The target is a dynein light chain from Oligohymenophorea.

Target sequence: MNHEPEVKATDMEEDMIKRVKEIAINAVKEYKQEKQIAHYIKYEFDKIDGYGWNCIVGRNFGSHIIHQTKKYIFFKINELCLLLWKA

Starting nanobody, numbered sequentially along the chain: QWQLVESGGGLVQAGGSLRLSCTASGFTVSRHVMGWYRQTAGNEREWVAFIYTSGFAFYADSVKGRFTISRDNAKNTVYLQMNSLKPEDTAVYYCAADDYGNEPPTQYWGQGTPVTVSS

In silico complex, binder last:
């Protein structure tokens, strides 16, 4: 049952990456639907780092987004892909 | 109806310690993200510490190493142990719970417990 997040791309610093991993692990333990997982992660980051975070959770998607410096991460937990950024 | 009641605030000398308590009714603390915020006059509330359902905790940089958030599920209570207190820790401290059953999520707040740290 190790759902260790696998980071695929990011410009975040290590401390923020740790926060992403721990919040995302909590989200996938609490919720099964992708929308609920994304909702949880986005709002938890708004609390910690201010309003404006966005999250996409799904099994297969493309993306092209604009993000603030050091506020972008793409990672996976098992078959789920998670994209989190602040615009 | 969700309710949160804080206690344990007061006056303490710099370098001292206090333990704040937050007792919940209407919901189970271990099933929600619980947190402490603080507010000084003229400023917005700022987050201090969160404890997640898994038990992991985050701390604001200004309190890391000095404050510890914990919970006692049998008492349905969340604690904030504040050590090595500084005058800048003076604030009203609020307990909060997040209800993700709503969209957008609803935060529930206690009445606050004042903490004054004298130099």
């Amino acid at each position: 049952m190790n759902h260790e997040p696998e980071v695929k791309a990011t410009d975040m610093e290590e401390d923020m990456i740790k926060r992403v991993k721990e919040i995302a692990i909590n989200a996938v333990k609490e919720y099964k639907q992708e929308k609920q997982i994304a909702h949880y992660i986005k709002y938890e980051f708004d609390k910690i780092d201010g309003y404006g975070w966005n999250c996409i959770v799904g099994r297969n998607f493309g993306s092209h987004i604009i993000h603030q410096t050091k506020k972008y991460i793409f990672f996976k937990i098992n078959e789920l892909c998670l994209l989190l950024w602040k615009a | 109806q969700w309710q949160l009641v804080e206690s344990g605030g007061g006056l303490v000398q710099a370098g001292g310690s206090l333990r704040l308590s937050c007792t919940a009714s209407g919901f189970t603390v271990s099933r929600h993200v619980m947190g402490w915020y603080r507010q000084t006059a003229g400023n917005e509330r700022e987050w201090v510490a969160f404890i997640y359902t898994s038990g992991f905790a985050f701390y604001a940089d200004s309190v890391k190493g000095r404050f510890t958030i914990s919970r006692d599920n049998a008492k349905n209570t969340v604690y904030l142990q504040m050590n090595s207190l500084k005058p800048e820790d003076t604030a009203v401290y609020y307990c909060a719970a997040d209800d993700y059953g709503n969209e957008p999520p609803t935060q529930y707040w206690g009445q606050g417990t004042p903490v004054t740290v004298s130099s």

Every structure and outcome here is computed, and none comes from a measurement.

## Variant 1: S54→M and Y100→W

In the binder's CDR2, S54 makes a backbone hydrogen bond to target N26. In CDR3, Y100 lies against target Y40 and Y43 and hydrogen-bonds to E44. With both replaced, predicted binding is greatly reduced. No reliable pose emerges, so either larger side chain could be responsible.

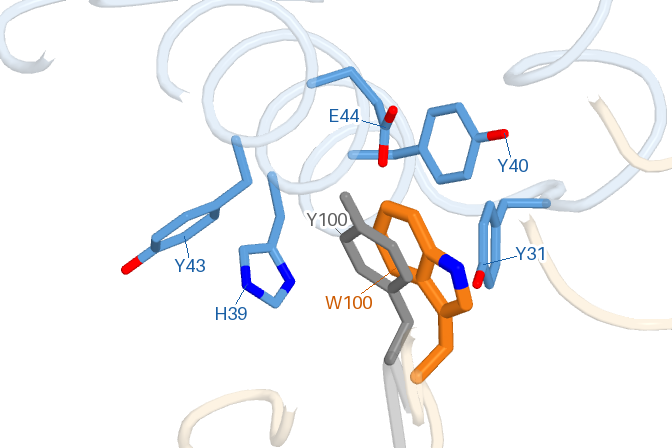
Y100→W overlaid on the earlier pose, with the old side chain gray, the new one orange and target Y31, H39, Y40, Y43 and E44 blue. Dashes in these pictures mark polar contacts in a single prediction; the discussion ignores those that don't recur across predictions.

## Variant 2: F50→W

Binder F50, in CDR2, rests on target K47 and I48. This replacement alone sharply reduces predicted binding and leaves the complex uncertain. The space probably fits a phenyl ring but not the larger indole.

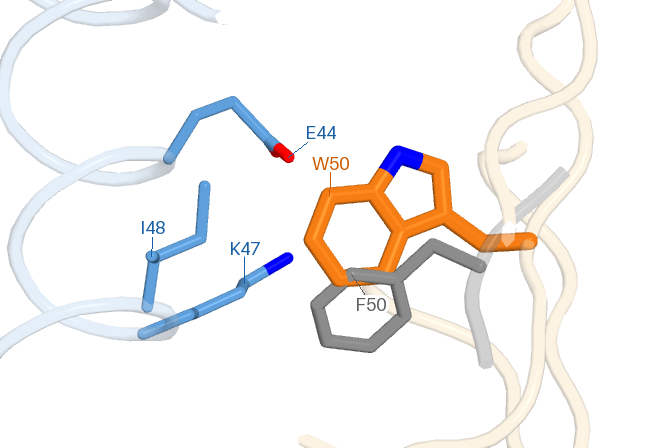
F50→W beside target E44, K47 and I48.

## Variant 3: F58→D and Y100→K

Binder F58 covers target R19, E22 and I23, while binder Y100 meets target Y40, Y43 and E44. Predicted binding is much reduced, with no dependable pose. Both replacements swap a ring for a charge that may be costly to bury, but their effects cannot be separated.

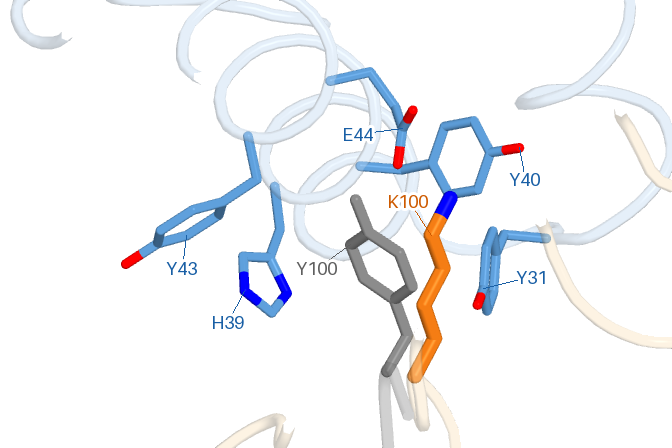
Y100→K overlaid near target Y40, Y43 and E44.

## Variant 4: S54→T and F58→V

Binder S54 has its backbone hydrogen bond to target N26, and binder F58 spans target R19, E22 and I23. Predicted binding improves, making this the best design so far.

T54 keeps the bond and adds packing against target N26, while V58 touches only target R19. Nearby, binder T53 gains a backbone hydrogen bond to N26, and binder F56 reaches R19. CDR2 may sit more snugly, though neither replacement can take sole credit.

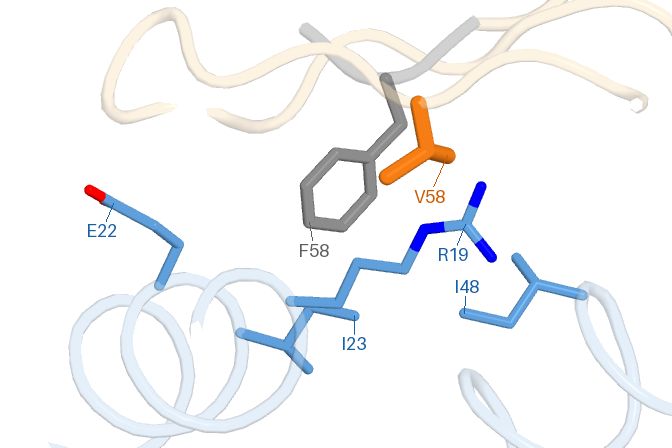
F58→V beside target R19, E22, I23 and I48.

## Variant 5: Y52→H and F56→D

Binder Y52 contacts target I23, N26 and E44, hydrogen-bonding to the last. Binder F56 leans on target R19 and E22. The pair reduces predicted binding severely, and the nanobody cannot be placed reliably. Histidine may be too short here, and aspartate may be repelled by E22.

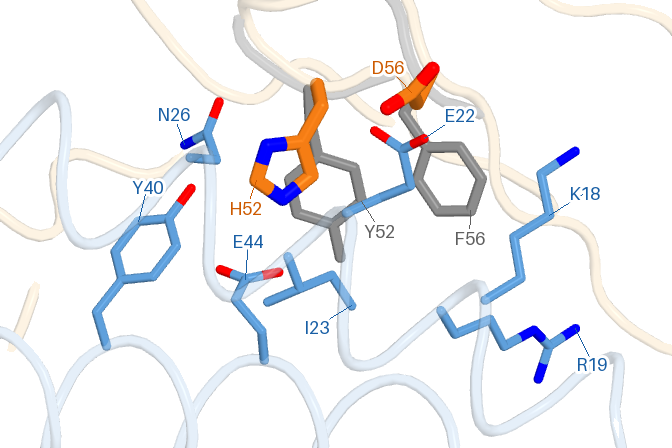
Y52→H and F56→D overlaid near target R19, E22, I23, N26 and E44.

## Variant 6: T53→P

Binder T53 hydrogen-bonds to target N26 through both backbone and side chain. Proline improves predicted binding and is carried forward with T54 and V58.

P53 only grazes target N26 and Y40, and binder V33 loses its contact with Y40, so the contacts do not explain the gain. Proline might hold CDR2 in a suitable shape.

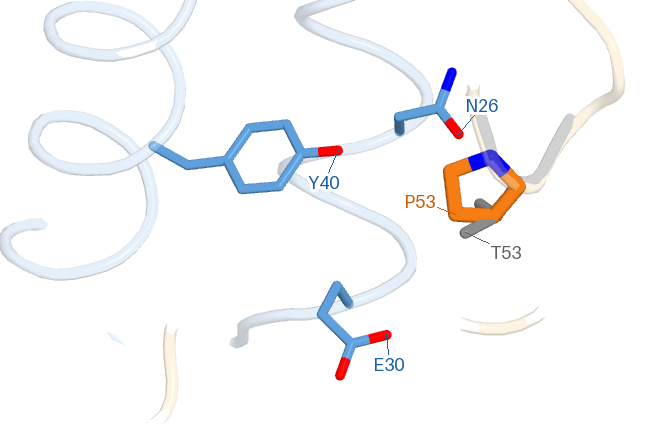
T53→P beside target N26, E30 and Y40.

## Variant 7: V33→L and D98→W

Binder V33, in CDR1, touches target E44. Binder D98, in CDR3, sits near that same acid and forms a salt bridge with target K47. Predicted binding is strongly reduced, without a credible pose. Crowding around E44 and loss of the salt bridge are both plausible causes.

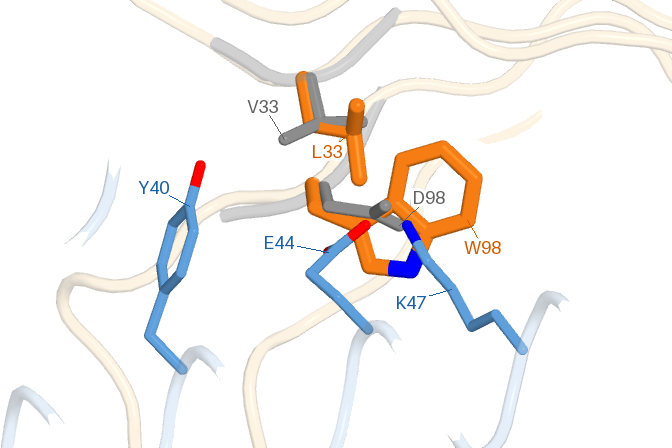
V33→L and D98→W overlaid near target Y40, E44 and K47.

## Variant 8: Y59→H

The only target contact of binder Y59 is a backbone hydrogen bond to R19. Histidine brings a large reduction in predicted binding and an unresolved pose. A backbone bond need not depend on the side chain, so tyrosine may instead support the nanobody's own structure.

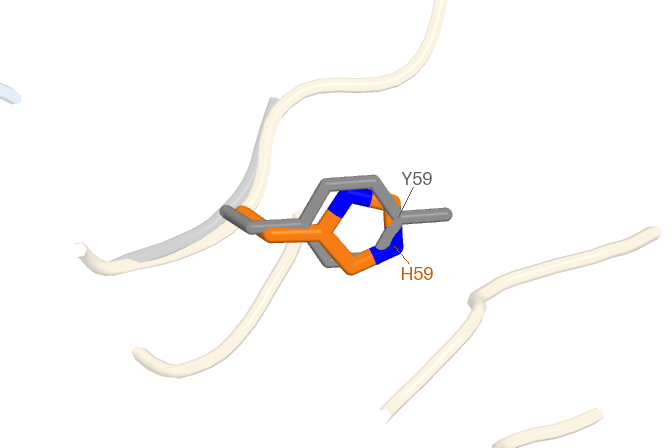
Y59→H overlaid on the earlier pose, with no target residue close enough to draw.

## Variant 9: Y59→R and Y100→A

Binder Y59 makes its backbone bond to target R19. Binder Y100 now nestles among target Y31, Y40, Y43 and E44, still hydrogen-bonded to E44. Predicted binding is heavily reduced, and no clear arrangement appears. Alanine probably leaves this aromatic patch unfilled, although R59 could also contribute.

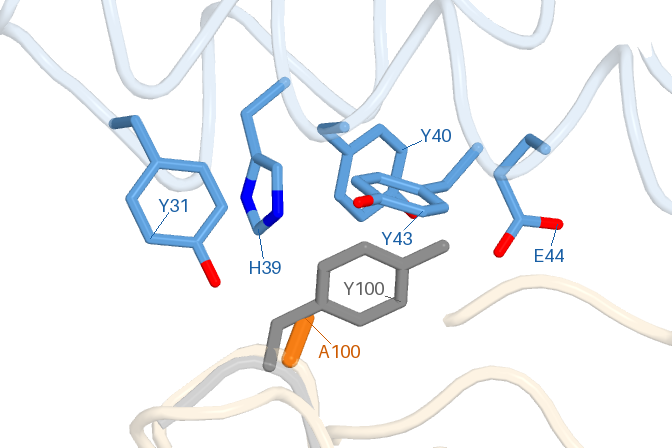
Y100→A overlaid near target Y31, Y40, Y43 and E44.

## Variant 10: V58→L and G101→S

Binder V58 touches target R19, whereas binder G101 has no lasting target contact. Predicted binding is essentially unchanged, and the variant is set aside.

L58 reaches target I48 as well as R19, and S101 finds no steady partner. Binder D61 gains a salt bridge with R19 while binder F56 loses its packing there, so the changes may cancel.

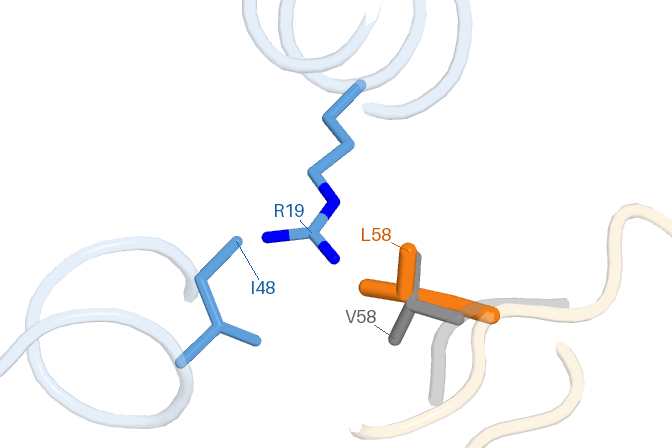
V58→L beside target R19 and I48.

## Variant 11: F56→R

Binder F56 lies across target K18, R19 and E22. With arginine there, predicted binding is greatly reduced and the pose is uncertain. A ring can rest on the hydrocarbon stems of these helix residues, whereas a positive charge probably meets repulsion from K18 and R19.

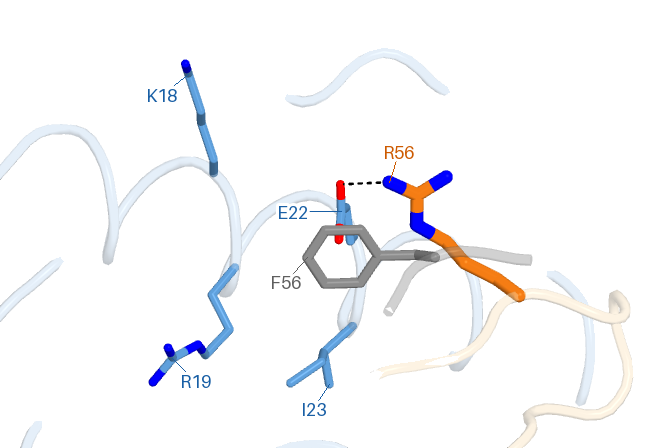
F56→R beside target K18, R19, E22 and I23.

## Variant 12: Y100→M

Binder Y100 contacts target Y31, Y40 and Y43 and hydrogen-bonds to E44. Methionine reduces predicted binding steeply, leaving no trustworthy pose. Hydrophobicity alone seems insufficient, since methionine offers neither a flat ring nor a side-chain hydrogen-bond donor.

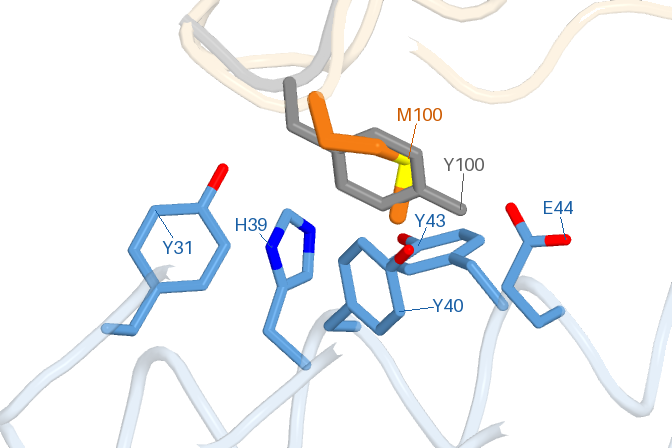
Y100→M overlaid near target Y31, Y40, Y43 and E44.

## Variant 13: V33→T and T54→S

Binder V33 rests on target E44, and binder T54 both packs against and hydrogen-bonds to target N26. The result is a large reduction in predicted binding.

T33 adds hydrogen bonds to target Y40 and E44, and binder Y100 reaches target H39. S54 keeps the bonds to N26 but loses the packing. That loss, or the cost of burying a hydroxyl at binder position 33, may outweigh the added bonds.

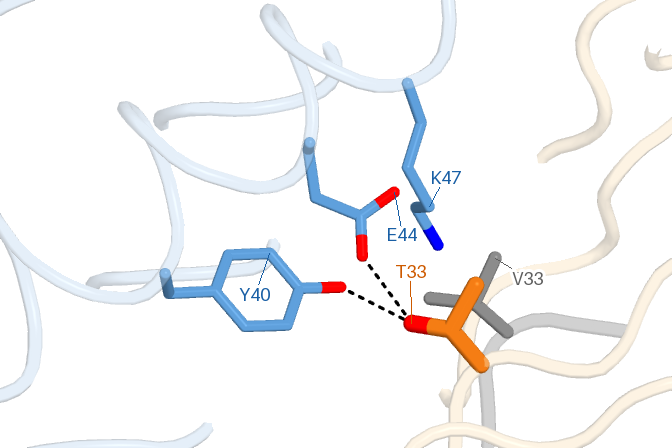
V33→T beside target Y40, E44 and K47.

## Variant 14: V33→W

Here binder V33, which touches target E44, is replaced alone. Predicted binding is sharply reduced, with no settled pose. Tryptophan is probably too large for the space valine occupies.

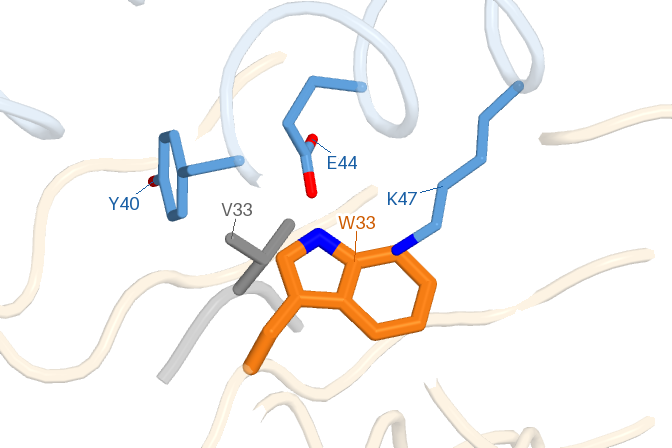
V33→W beside target Y40, E44 and K47.

## Variant 15: V33→Y and F50→Q

Binder V33 meets target E44, and binder F50 covers target K47 and I48. Together the replacements greatly reduce predicted binding and leave the placement in doubt. Tyrosine may crowd the target helix, while glutamine likely covers I48 poorly.

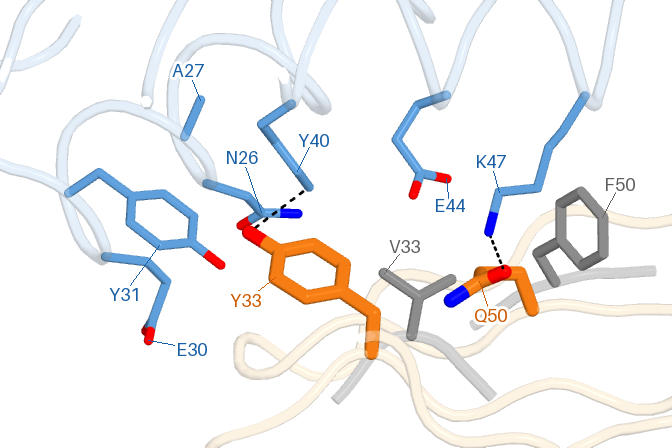
V33→Y and F50→Q with target residues including Y40, E44 and K47.

## Variant 16: Y59→P and P105→V

Binder Y59 has its backbone bond to target R19, and binder P105, in CDR3, sits against target H39 and Y43. Predicted binding is severely reduced, and no firm pose is found. Adding one proline and removing another could each disturb the local backbone.

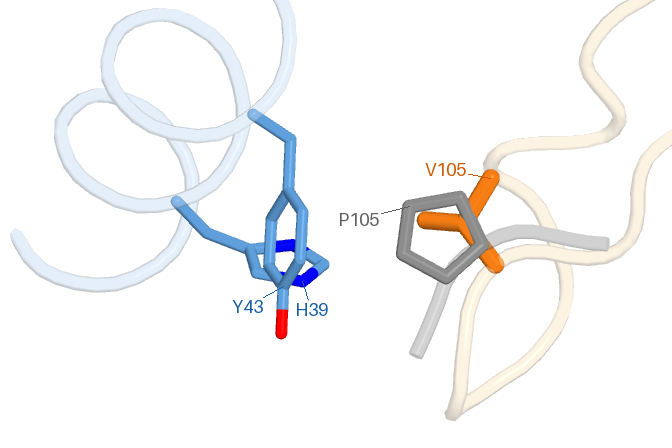
P105→V overlaid near target H39 and Y43.

## Variant 17: Y100→H and G101→S

Binder Y100 packs among target Y31, Y40, Y43 and E44 and hydrogen-bonds to E44, while binder G101 has no steady partner. Predicted binding is improved, and both replacements are kept.

H100 preserves those contacts and adds a backbone hydrogen bond to target Y31, which S101 only brushes. A single ring with a hydrogen-bond donor seems to suit this site, a feature that tryptophan, lysine, alanine and methionine lack. Still, neither replacement is tested alone, so S101 may share the credit.

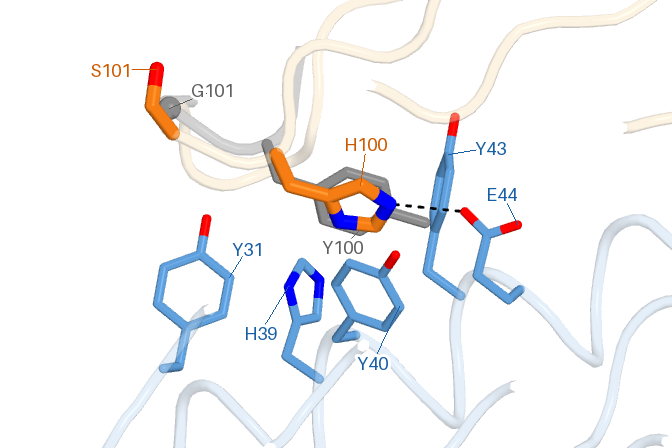
Y100→H and G101→S beside target Y31, H39, Y40, Y43 and E44.

## The resulting design

Variant 17 is the best overall, carrying T53→P, S54→T, F58→V, Y100→H and G101→S. Its predicted binding is greatly improved over the start, and its interface is modelled with confidence.

Final sequence: QWQLVESGGGLVQAGGSLRLSCTASGFTVSRHVMGWYRQTAGNEREWVAFIYPTGFAVYADSVKGRFTISRDNAKNTVYLQMNSLKPEDTAVYYCAADDHSNEPPTQYWGQGTPVTVSS

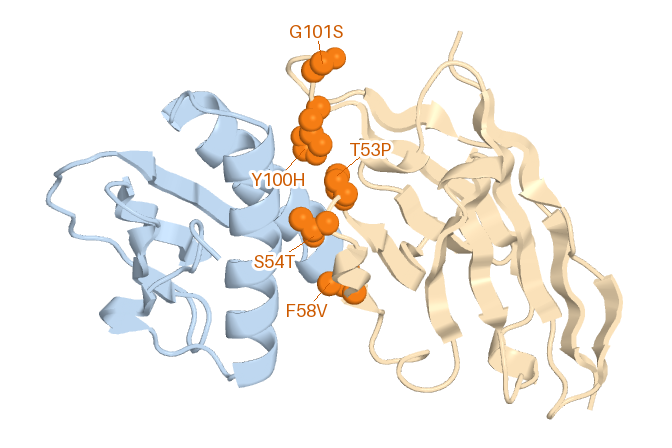
The final complex, with the target pale blue, the binder pale orange and side chains that differ from the start as orange spheres.

## What the predictions favor

Around target Y31, Y40, Y43 and E44, the predictions favor a single ring that can donate a hydrogen bond at binder position 100. Binder Y52 gives E44 a second hydrogen bond, and small, nonpolar V33 fits alongside. Along the same helix, binder P105 meets target H39 and Y43, binder D98 pairs with target K47, and binder W47 and F50 cover target I48.

On the neighboring helix, they favor binder F56 across target K18, R19 and E22, and binder T54 against target N26. The binder also does well with proline at 53, valine or leucine at 58 and tyrosine at 59, while its K64 forms a salt bridge with target D15.

The clearest things to avoid in the binder are tryptophan at 33 or 50, arginine at 56, histidine at 59 and methionine at 100. Paired replacements argue less directly against a hydroxyl at 33, charges in place of interface rings, and changes to Y52, D98 or P105.